Redesigning a Minibinder Against CheW

An exposed strand edge poses a compound chemical problem: a binder must pair with its backbone, cover the nonpolar side chains beside it and accommodate the charges nearby. The bacterial chemotaxis protein CheW presented such a site to a 63-residue minibinder. All structures and binding outcomes described here were predicted by computer, not measured.

Target sequence: MSAEASSVKYLIFSLNKEYYGIPISKVREVIRFVNITPVHETLKFIKGVINLRGKIIPIIDMRLKFGLQENQYNDRTIFIIVDIHGVKSVFNMGITVESVHDVTDINEETMEKAPEIGLKLKSQYLSGIAKIKDKMIMLLNMDRILTTEDVILMKDFQKNE

Starting binder: MSKENREFLERMIAIFEKAGYVPDTRPDPNNPEVVGITYDRDADGKITSITSIRFIPKEEAEQ

Modelled complex:
């Protein structure tokens, strides 16, 4: 295939029985649930930190960031460690997901524009929508989910806390 | 290792290999027994039965 055909591989996962995707190039590590060390005086969607081989990684619950219902974690919960590119540098964070399903190729030139999706998910969080086997996949732009202020706060947890 | 952890590892490896990613085979300085699959320790220093998989592009794994 021509290098001019833009196709990006997305990792497909679920939150609240809805399907989401992120570019797999942003994924660094997948982790079976471990206990999260809480941090105090922070935003509710920031659940705390974990220690990953000596590195302190902040963990967020995107359901809370999106204004969705939070379910309790269990030993089947998965953390996906991703790169976030949105301040002066890249940093790592973990997101909680309910399950990881597959990888699929999505042509970014042909992905659908994000419609208004209920009151809880802002279109600015989406790169687009894909339909695969009658399932709607919400393609996330991880760099737009967190505000600059959110990222600064989480980087402070990693450096000086 | 529990059956659930083994099934998790196998499934994640299969998914990521489809995308051209492989487990990082370089020895972890803190867990030299398993590369790309690690044990975590609790606050008392005891190893918990925790599994994680670090993935890198196949191109990066090549010399």
């Amino acid at each position: 295939m021509s290098a001019e055909a833009s196709s990006v591989k997305y990792l497909i996962f679920s939150l609240n029985k809805e399907y989401y995707g992120i570019p797999i190039s942003k994924v660094r590590e997948v982790i079976r649930f471990v206990n999260i060390t809480p941090v105090h005086e922070t935003l509710k969607f920031i659940k705390g930190v974990i220690n990953l081989r000596g590195k302190i990684i902040p963990i967020i619950d995107m359901r809370l960031k999106f204004g969705l219902q939070e379910n309790q974690y269990n030993d089947r919960t998965i953390f996906i460690i991703v790169d976030i590119h949105g301040v002066k540098s890249v940093f790592n964070m973990g997101i909680t997901v309910e399950s990881v399903h597959d990888v699929t190729d999505i042509n970014e030139e042909t992905m659908e524009k994000a419609p208004e999706i209920g009151l809880k998910l802002k279109s600015q969080y989406l790169s687009g929508i894909a339909k695969i086997k009658d399932k709607m996949i919400m393609l996330l732009n991880m760099d737009r989910i967190l505000t600059t202020e959110d990222v600064i706060l989480m980087k402070d947890f990693q450096k000086n806390e | 290792m529990s059956k659930e952890n083994r099934e998790f590892l196998e499934r994640m490896i299969a998914i990521f290999e489809k995308a051209g990613y492989v487990p990082d085979t370089r020895p972890d300085p803190n867990n030299p027994e398993v590369v790309g699959i690690t044990y975590d320790r609790d606050a008392d220093g005891k190893i918990t039965s925790i599994t994680s998989i670090r993935f890198i592009p196949k191109e990066e794994a090549e010399q």

In the starting model, the binder's third strand paired through T51, I53 and F55 with the backbone of target R32, V30 and R28. Its first helix laid F8, M12, I15, F16 and A19 across a nonpolar patch that included target L11, I24, V30, I78, V100 and V103. Each step applied its swaps to the running best. Below, CheW residues are marked as the target's, and all others belong to the binder.

Step 1. Binding after M12F+I15K+I50F was predicted to be far weaker. In the helix, M12 had rested on target V30 and V100, and I15 on target V100 and D102, while I50 in the third strand met target V34. The variant could not be placed reliably, so its contacts were unknown. Extra bulk or a charge on the nonpolar patch may have been responsible. The starting design was kept.

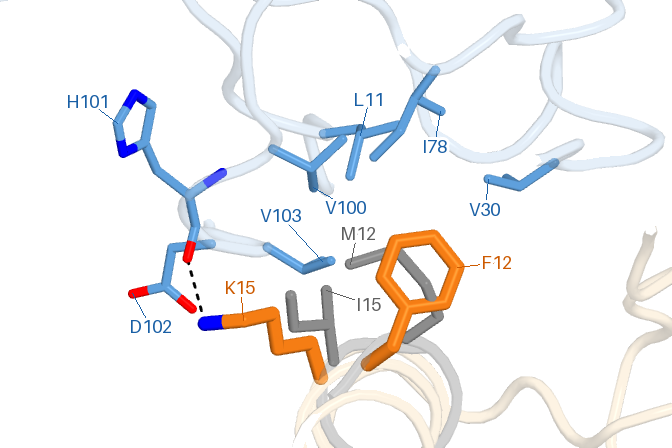
I15K and M12F near target V30, V100 and D102, with old side chains gray, new ones orange and target residues blue. The close-ups each come from a single predicted structure, whose polar contacts are dashed; the text goes by what most predictions agree on, which may be fewer bonds.

Step 2. When N30D+V35N+T51V was introduced, the modelled complex was tighter. Loop position 30 made no lasting contact in either form, loop residue N35 only grazed target R53, and V51 kept the backbone bond to target R32. Elsewhere, F55 gained contact with target V30, and N5 lost its hydrogen bond to target R32. These shifts did not clearly explain the gain. The variant became the running best.

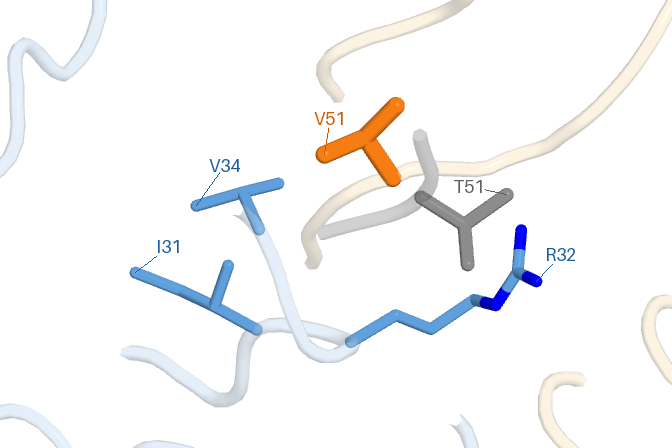
T51V beside target I31, R32 and V34.

Step 3. Variant R11Y+A19Y showed a large loss in predicted affinity. In the helix, R11 had hydrogen-bonded to the backbone of target V100 and H101, whereas tyrosine reached only the latter. Y19 still touched target V103 but exchanged target I24 for K9. F16 also left target L11, and K18 lost its salt bridge to target D102, suggesting that one or both rings unseated the helix. Neither swap was kept.

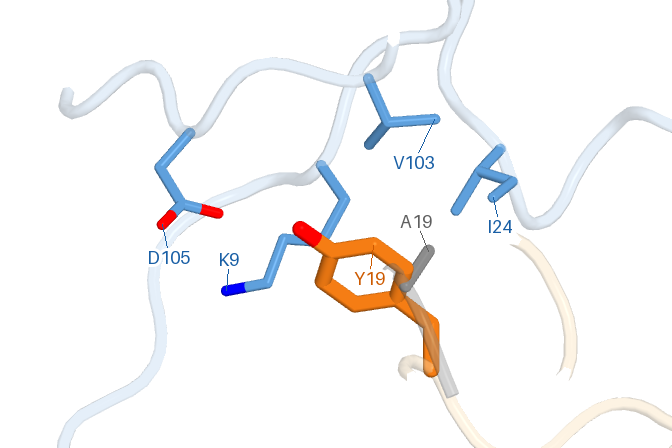
A19Y among target K9, I24 and V103.

Step 4. Against the target, the D40E+R54Q variant was predicted to perform better than the running best. In the second strand, D40 had lacked a steady partner, but the longer glutamate formed a salt bridge with target R32. In the third, Q54 removed a positive charge near target R53 and added a hydrogen bond to target E29. S49 also gained a hydrogen bond to target R32. Either swap could have improved the charge match, and both were carried forward.

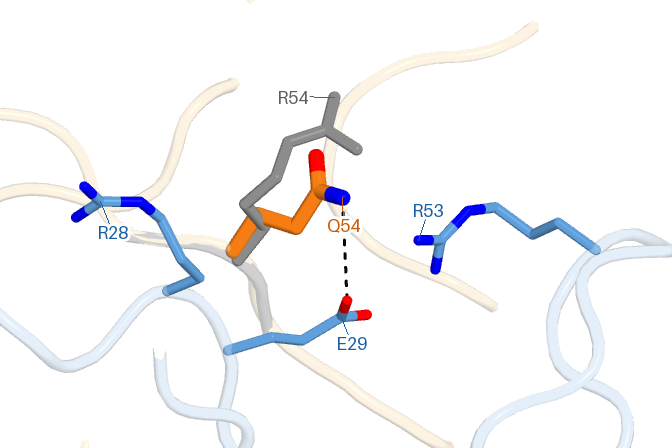
R54Q near target R28, E29 and R53.

Step 5. E4L was likely an improvement in modelled binding. The glutamate, early in the helix, had made no stable contact, whereas leucine lay against target D75 and R76. Even charged residues have nonpolar carbon stretches, and leucine probably used these to extend the helix's footprint onto this loop. T38 also gained packing against target R53. The swap joined the running best.

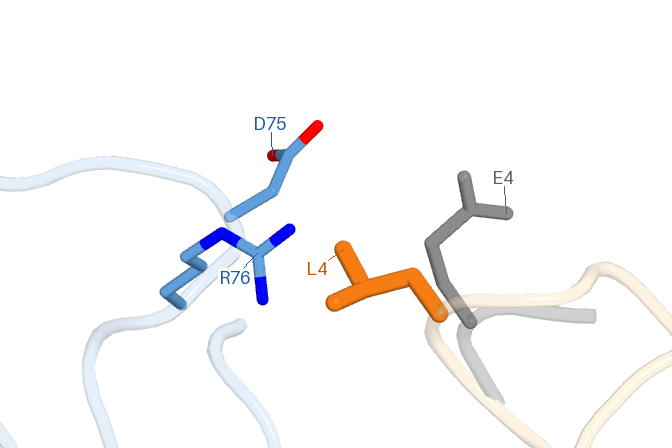
E4L beside target D75 and R76.

Step 6. The computed verdict on A19I+I53N was greatly reduced binding. A19 had fitted against target I24 and V103, and I53 had paired with the backbone of target V30. No dependable arrangement emerged for the variant. Crowding under the helix or asparagine's poorer preference for strands was a plausible cause, but the two could not be separated. Both swaps were discarded.

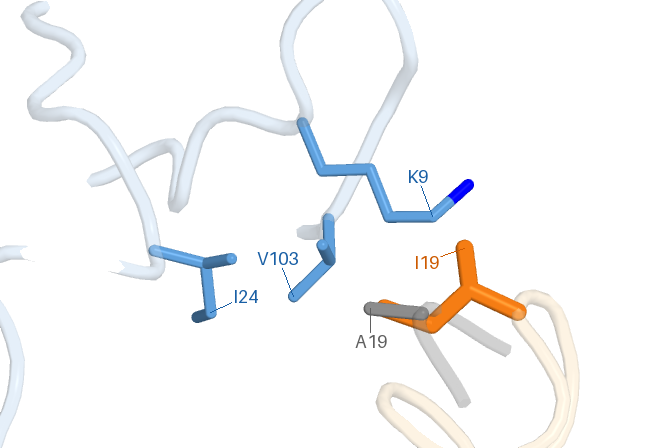
A19I near target K9, I24 and V103.

Step 7. Predicted binding after E7A was weaker. From the helix, E7 had formed a salt bridge with target R76, and alanine offered no lasting contact in its place. Since the swap came alone and no other contact changed, the lost charge pair was the likely cause. E7 was retained.

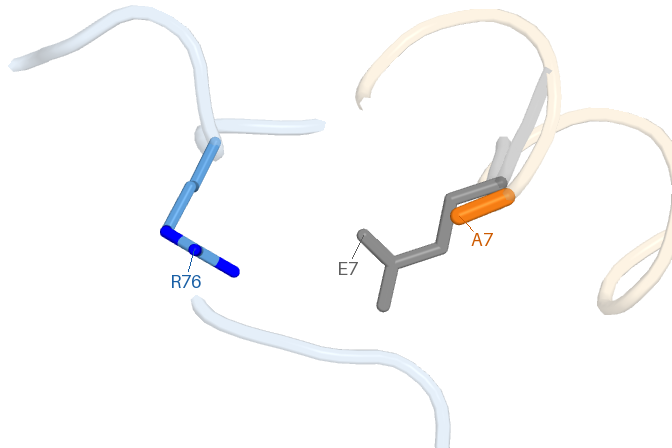
E7A opposite target R76.

Step 8. With I50P+Q54E in the third strand, the modelled complex was far weaker. P50 touched target V34 but lost the backbone hydrogen bond to target R32, which also parted from E40 and S49. Proline restricts the backbone and may have distorted the strand. E54 gained a salt bridge to target R53, but traded the hydrogen bond to target E29 for a close approach of like charges. The pair was dropped.

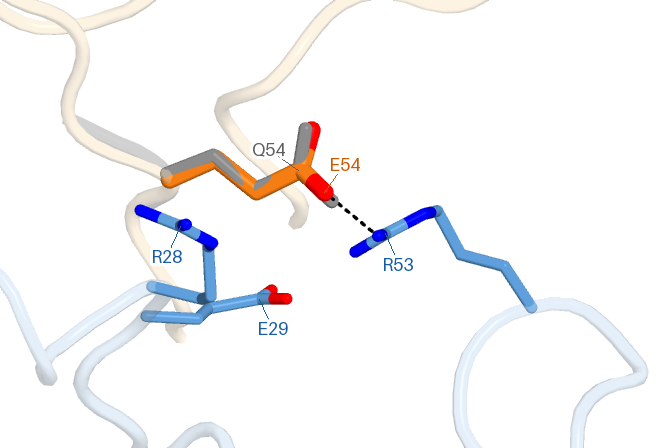
Q54E near target R28, E29 and R53.

Step 9. Variant F8L+S52T, assessed against the target, gave a large loss in computed affinity. The F8 ring had covered target V30, I31, R32 and I78, whereas leucine touched only target R76. T52 preserved serine's contacts, including hydrogen bonds to target E29 and R53, although T38 lost its hold on the latter. The contacts pointed toward a missing helix anchor, without excluding a cost from threonine. The running best stood.

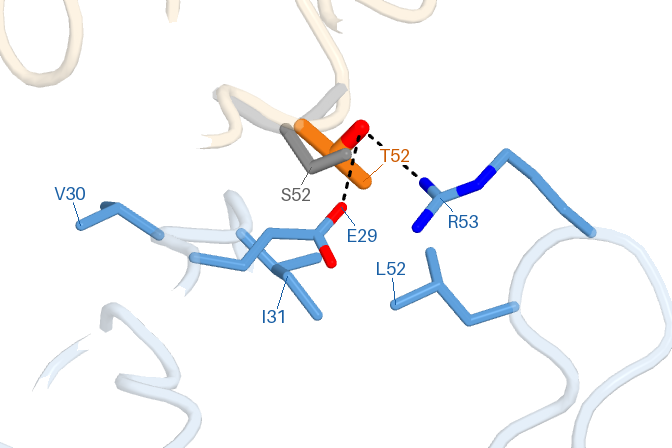
S52T among target E29, I31, L52 and R53.

Step 10. The L4Y+E40Q variant performed far worse than the running best in the prediction. Tyrosine kept leucine's contact with target R76 but not with target D75. Glutamine reduced the salt bridge with target R32 to a hydrogen bond. A poorer fit at the loop, weaker charge attraction or both could have accounted for the loss, and neither swap was adopted.

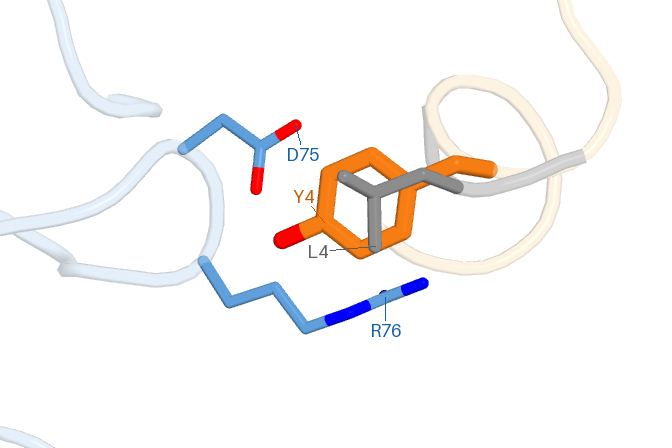
L4Y beside target D75 and R76.

Step 11. V51T was likely a setback for predicted binding. This reversal isolated one swap from step 2 and indicated that valine had contributed there. Both residues made the same backbone bond to target R32, so the contacts did not explain the difference. As the two are similar in shape, the position may have preferred a methyl group to a hydroxyl within a compact side chain. V51 stayed.

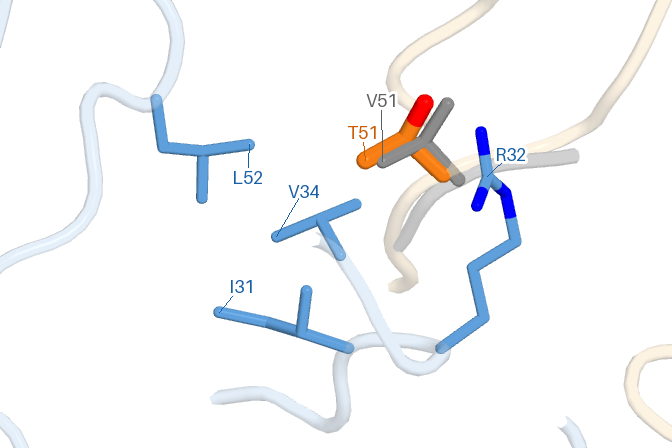
V51T near target I31, R32, V34 and L52.

Step 12. The verdict on Y21M+S52W was sharply reduced binding in the model. Y21, in the first strand, had leaned on target I24, which methionine scarcely reached. W52 lay against target I31, L52 and R53 but gave up serine's hydrogen bonds to target E29 and R53. The salt bridge from E40 to target R32 also disappeared, suggesting that the large ring disturbed its surroundings. Both swaps were set aside.

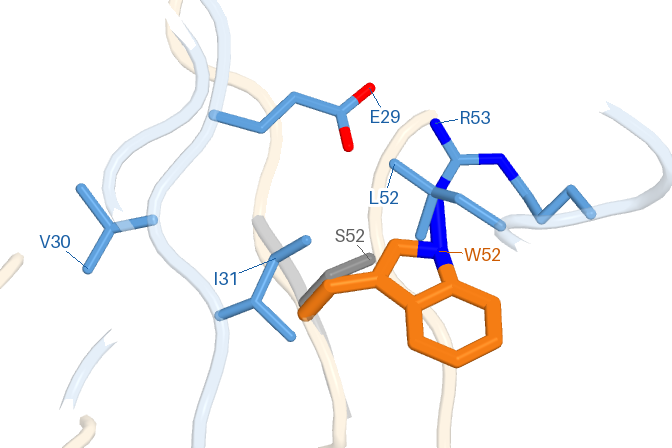
S52W among target E29, I31, L52 and R53.

Step 13. Binding after I53L was predicted to be about the same. Leucine maintained the backbone pairing with target V30. F16 lost contact with target V27, S52 its hydrogen bond to target R53, and F55 its backbone bond to target R28, yet no clear penalty followed. This strand position apparently tolerated a similar nonpolar residue, but the running best kept I53.

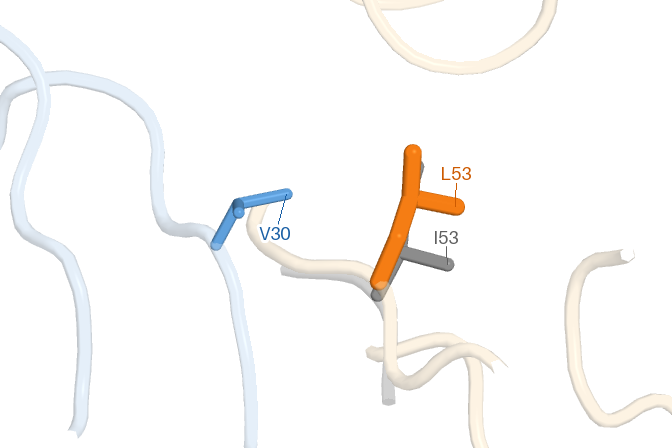
I53L beside target V30.

Step 14. When F16W+K18V was introduced into the helix, the computed complex was about as tight as before. Tryptophan covered target L11, I24 and V27 but left target V30, which F55 now touched. Valine gave up the salt bridge to target D102. Either both swaps mattered little or their effects cancelled. Neither was carried forward.

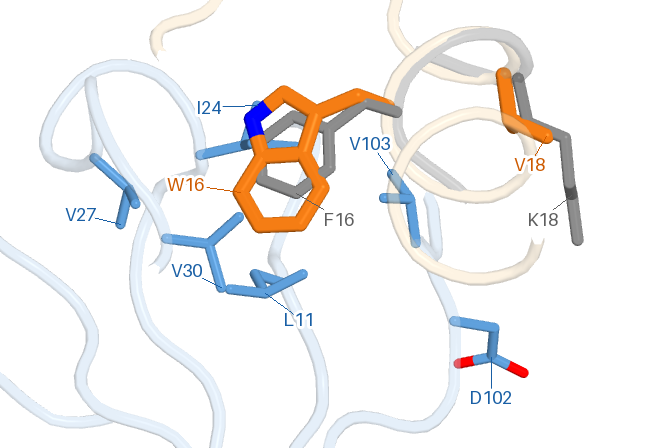
F16W and K18V near target L11, I24, V27, V30 and D102.

Step 15. Variant V51W showed a large loss in expected affinity. Tryptophan kept the backbone bond to target R32 and added packing against target I31, V34 and L52. However, L4 came away from target D75 and R76, and I15 from target V103. Making room for the ring on the strand may have displaced the helix, so that local gains cost more elsewhere. V51 was retained.

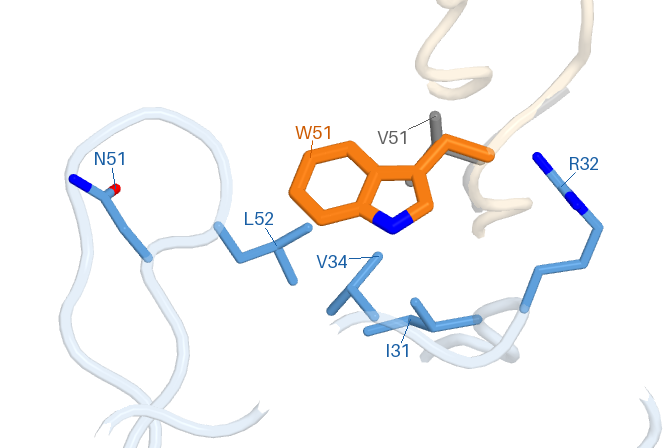
V51W among target I31, R32, V34 and L52.

Step 16. Against the target, N5E+Y21F was predicted to perform far worse than the running best. Helix residue N5 had only brushed target R32, whereas glutamate formed a salt bridge with it. F21 still rested on target I24 despite lacking the hydroxyl. F55 lost its backbone bond to target R28, but that had been tolerated in step 13, so the contacts left this result unexplained. The variant was discarded.

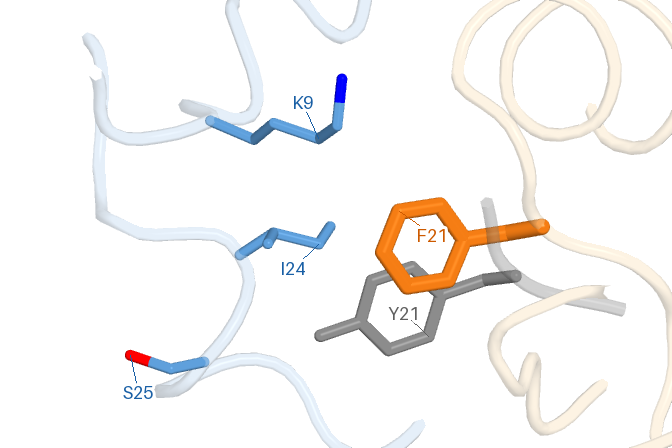
Y21F near target K9, I24 and S25.

Step 17. I15K+E40Q+F55Y was likely a major setback for modelled binding. I15 had spanned target V100 through V103. Lysine touched target H101 and formed a salt bridge with target D102, but abandoned both valines. Q40 lost hold of target R32, Y55 kept the backbone bond to target R28, and L4 left the target loop. Lost nonpolar cover and a lost charge pair were both plausible causes. The running best was unchanged.

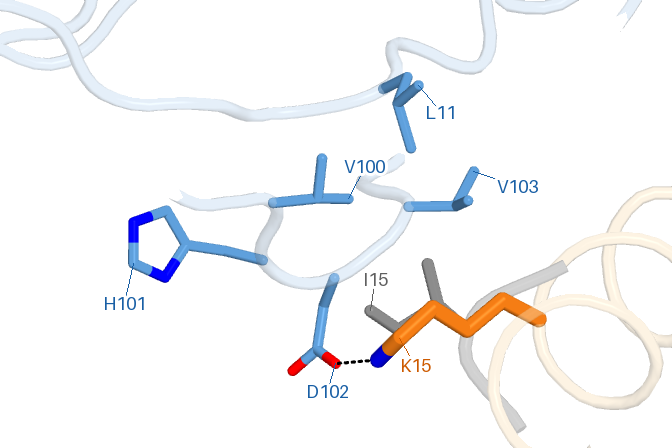
I15K near target V100, H101, D102 and V103.

The overall best design was the one reached in step 5. It carried E4L+N30D+V35N+D40E+T51V+R54Q and was predicted to bind far better than the starting design, with a confidently modelled interface.

Final binder: MSKLNREFLERMIAIFEKAGYVPDTRPDPDNPEVNGITYERDADGKITSIVSIQFIPKEEAEQ

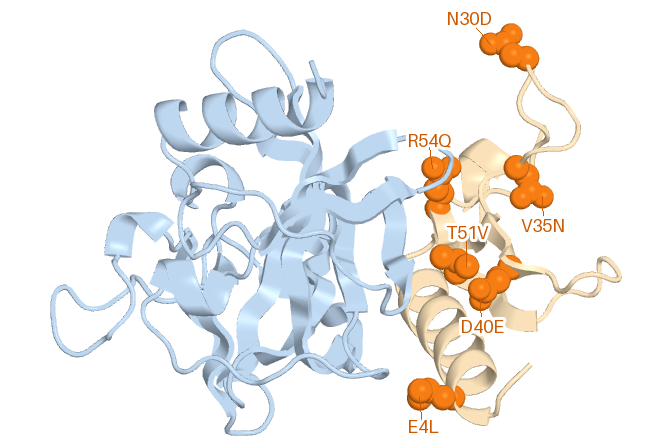
The final complex, with CheW pale blue, the binder pale orange and side chains that differ from the start as orange spheres.

The predictions favored a binder that paired V51, I53 and F55 with the target's strand edge while its helix covered the adjacent nonpolar patch. On the strand, they preferred compact, nonpolar valine at 51 and accepted isoleucine or leucine at 53. The best design also had a small hydrogen-bonding serine at 52 and neutral glutamine at 54, near the opposite charges of target E29 and R53. Its helix used leucine at 4, aromatic rings at 8 and 16, nonpolar chains at 12 and 15, and alanine at 19. Around this core, glutamates at 7 and 40 met target R76 and R32.

The predictions argued directly against removing the acid at 7 and against threonine or tryptophan at 51. Lysine at 15, larger residues at 19 or 52, leucine at 8, glutamine at 40, replacements for Y21, and proline or asparagine in the pairing strand appeared only in poorly performing combinations, so each warranted caution without being individually to blame. An added contact was no assurance of better predicted binding when established contacts were lost elsewhere.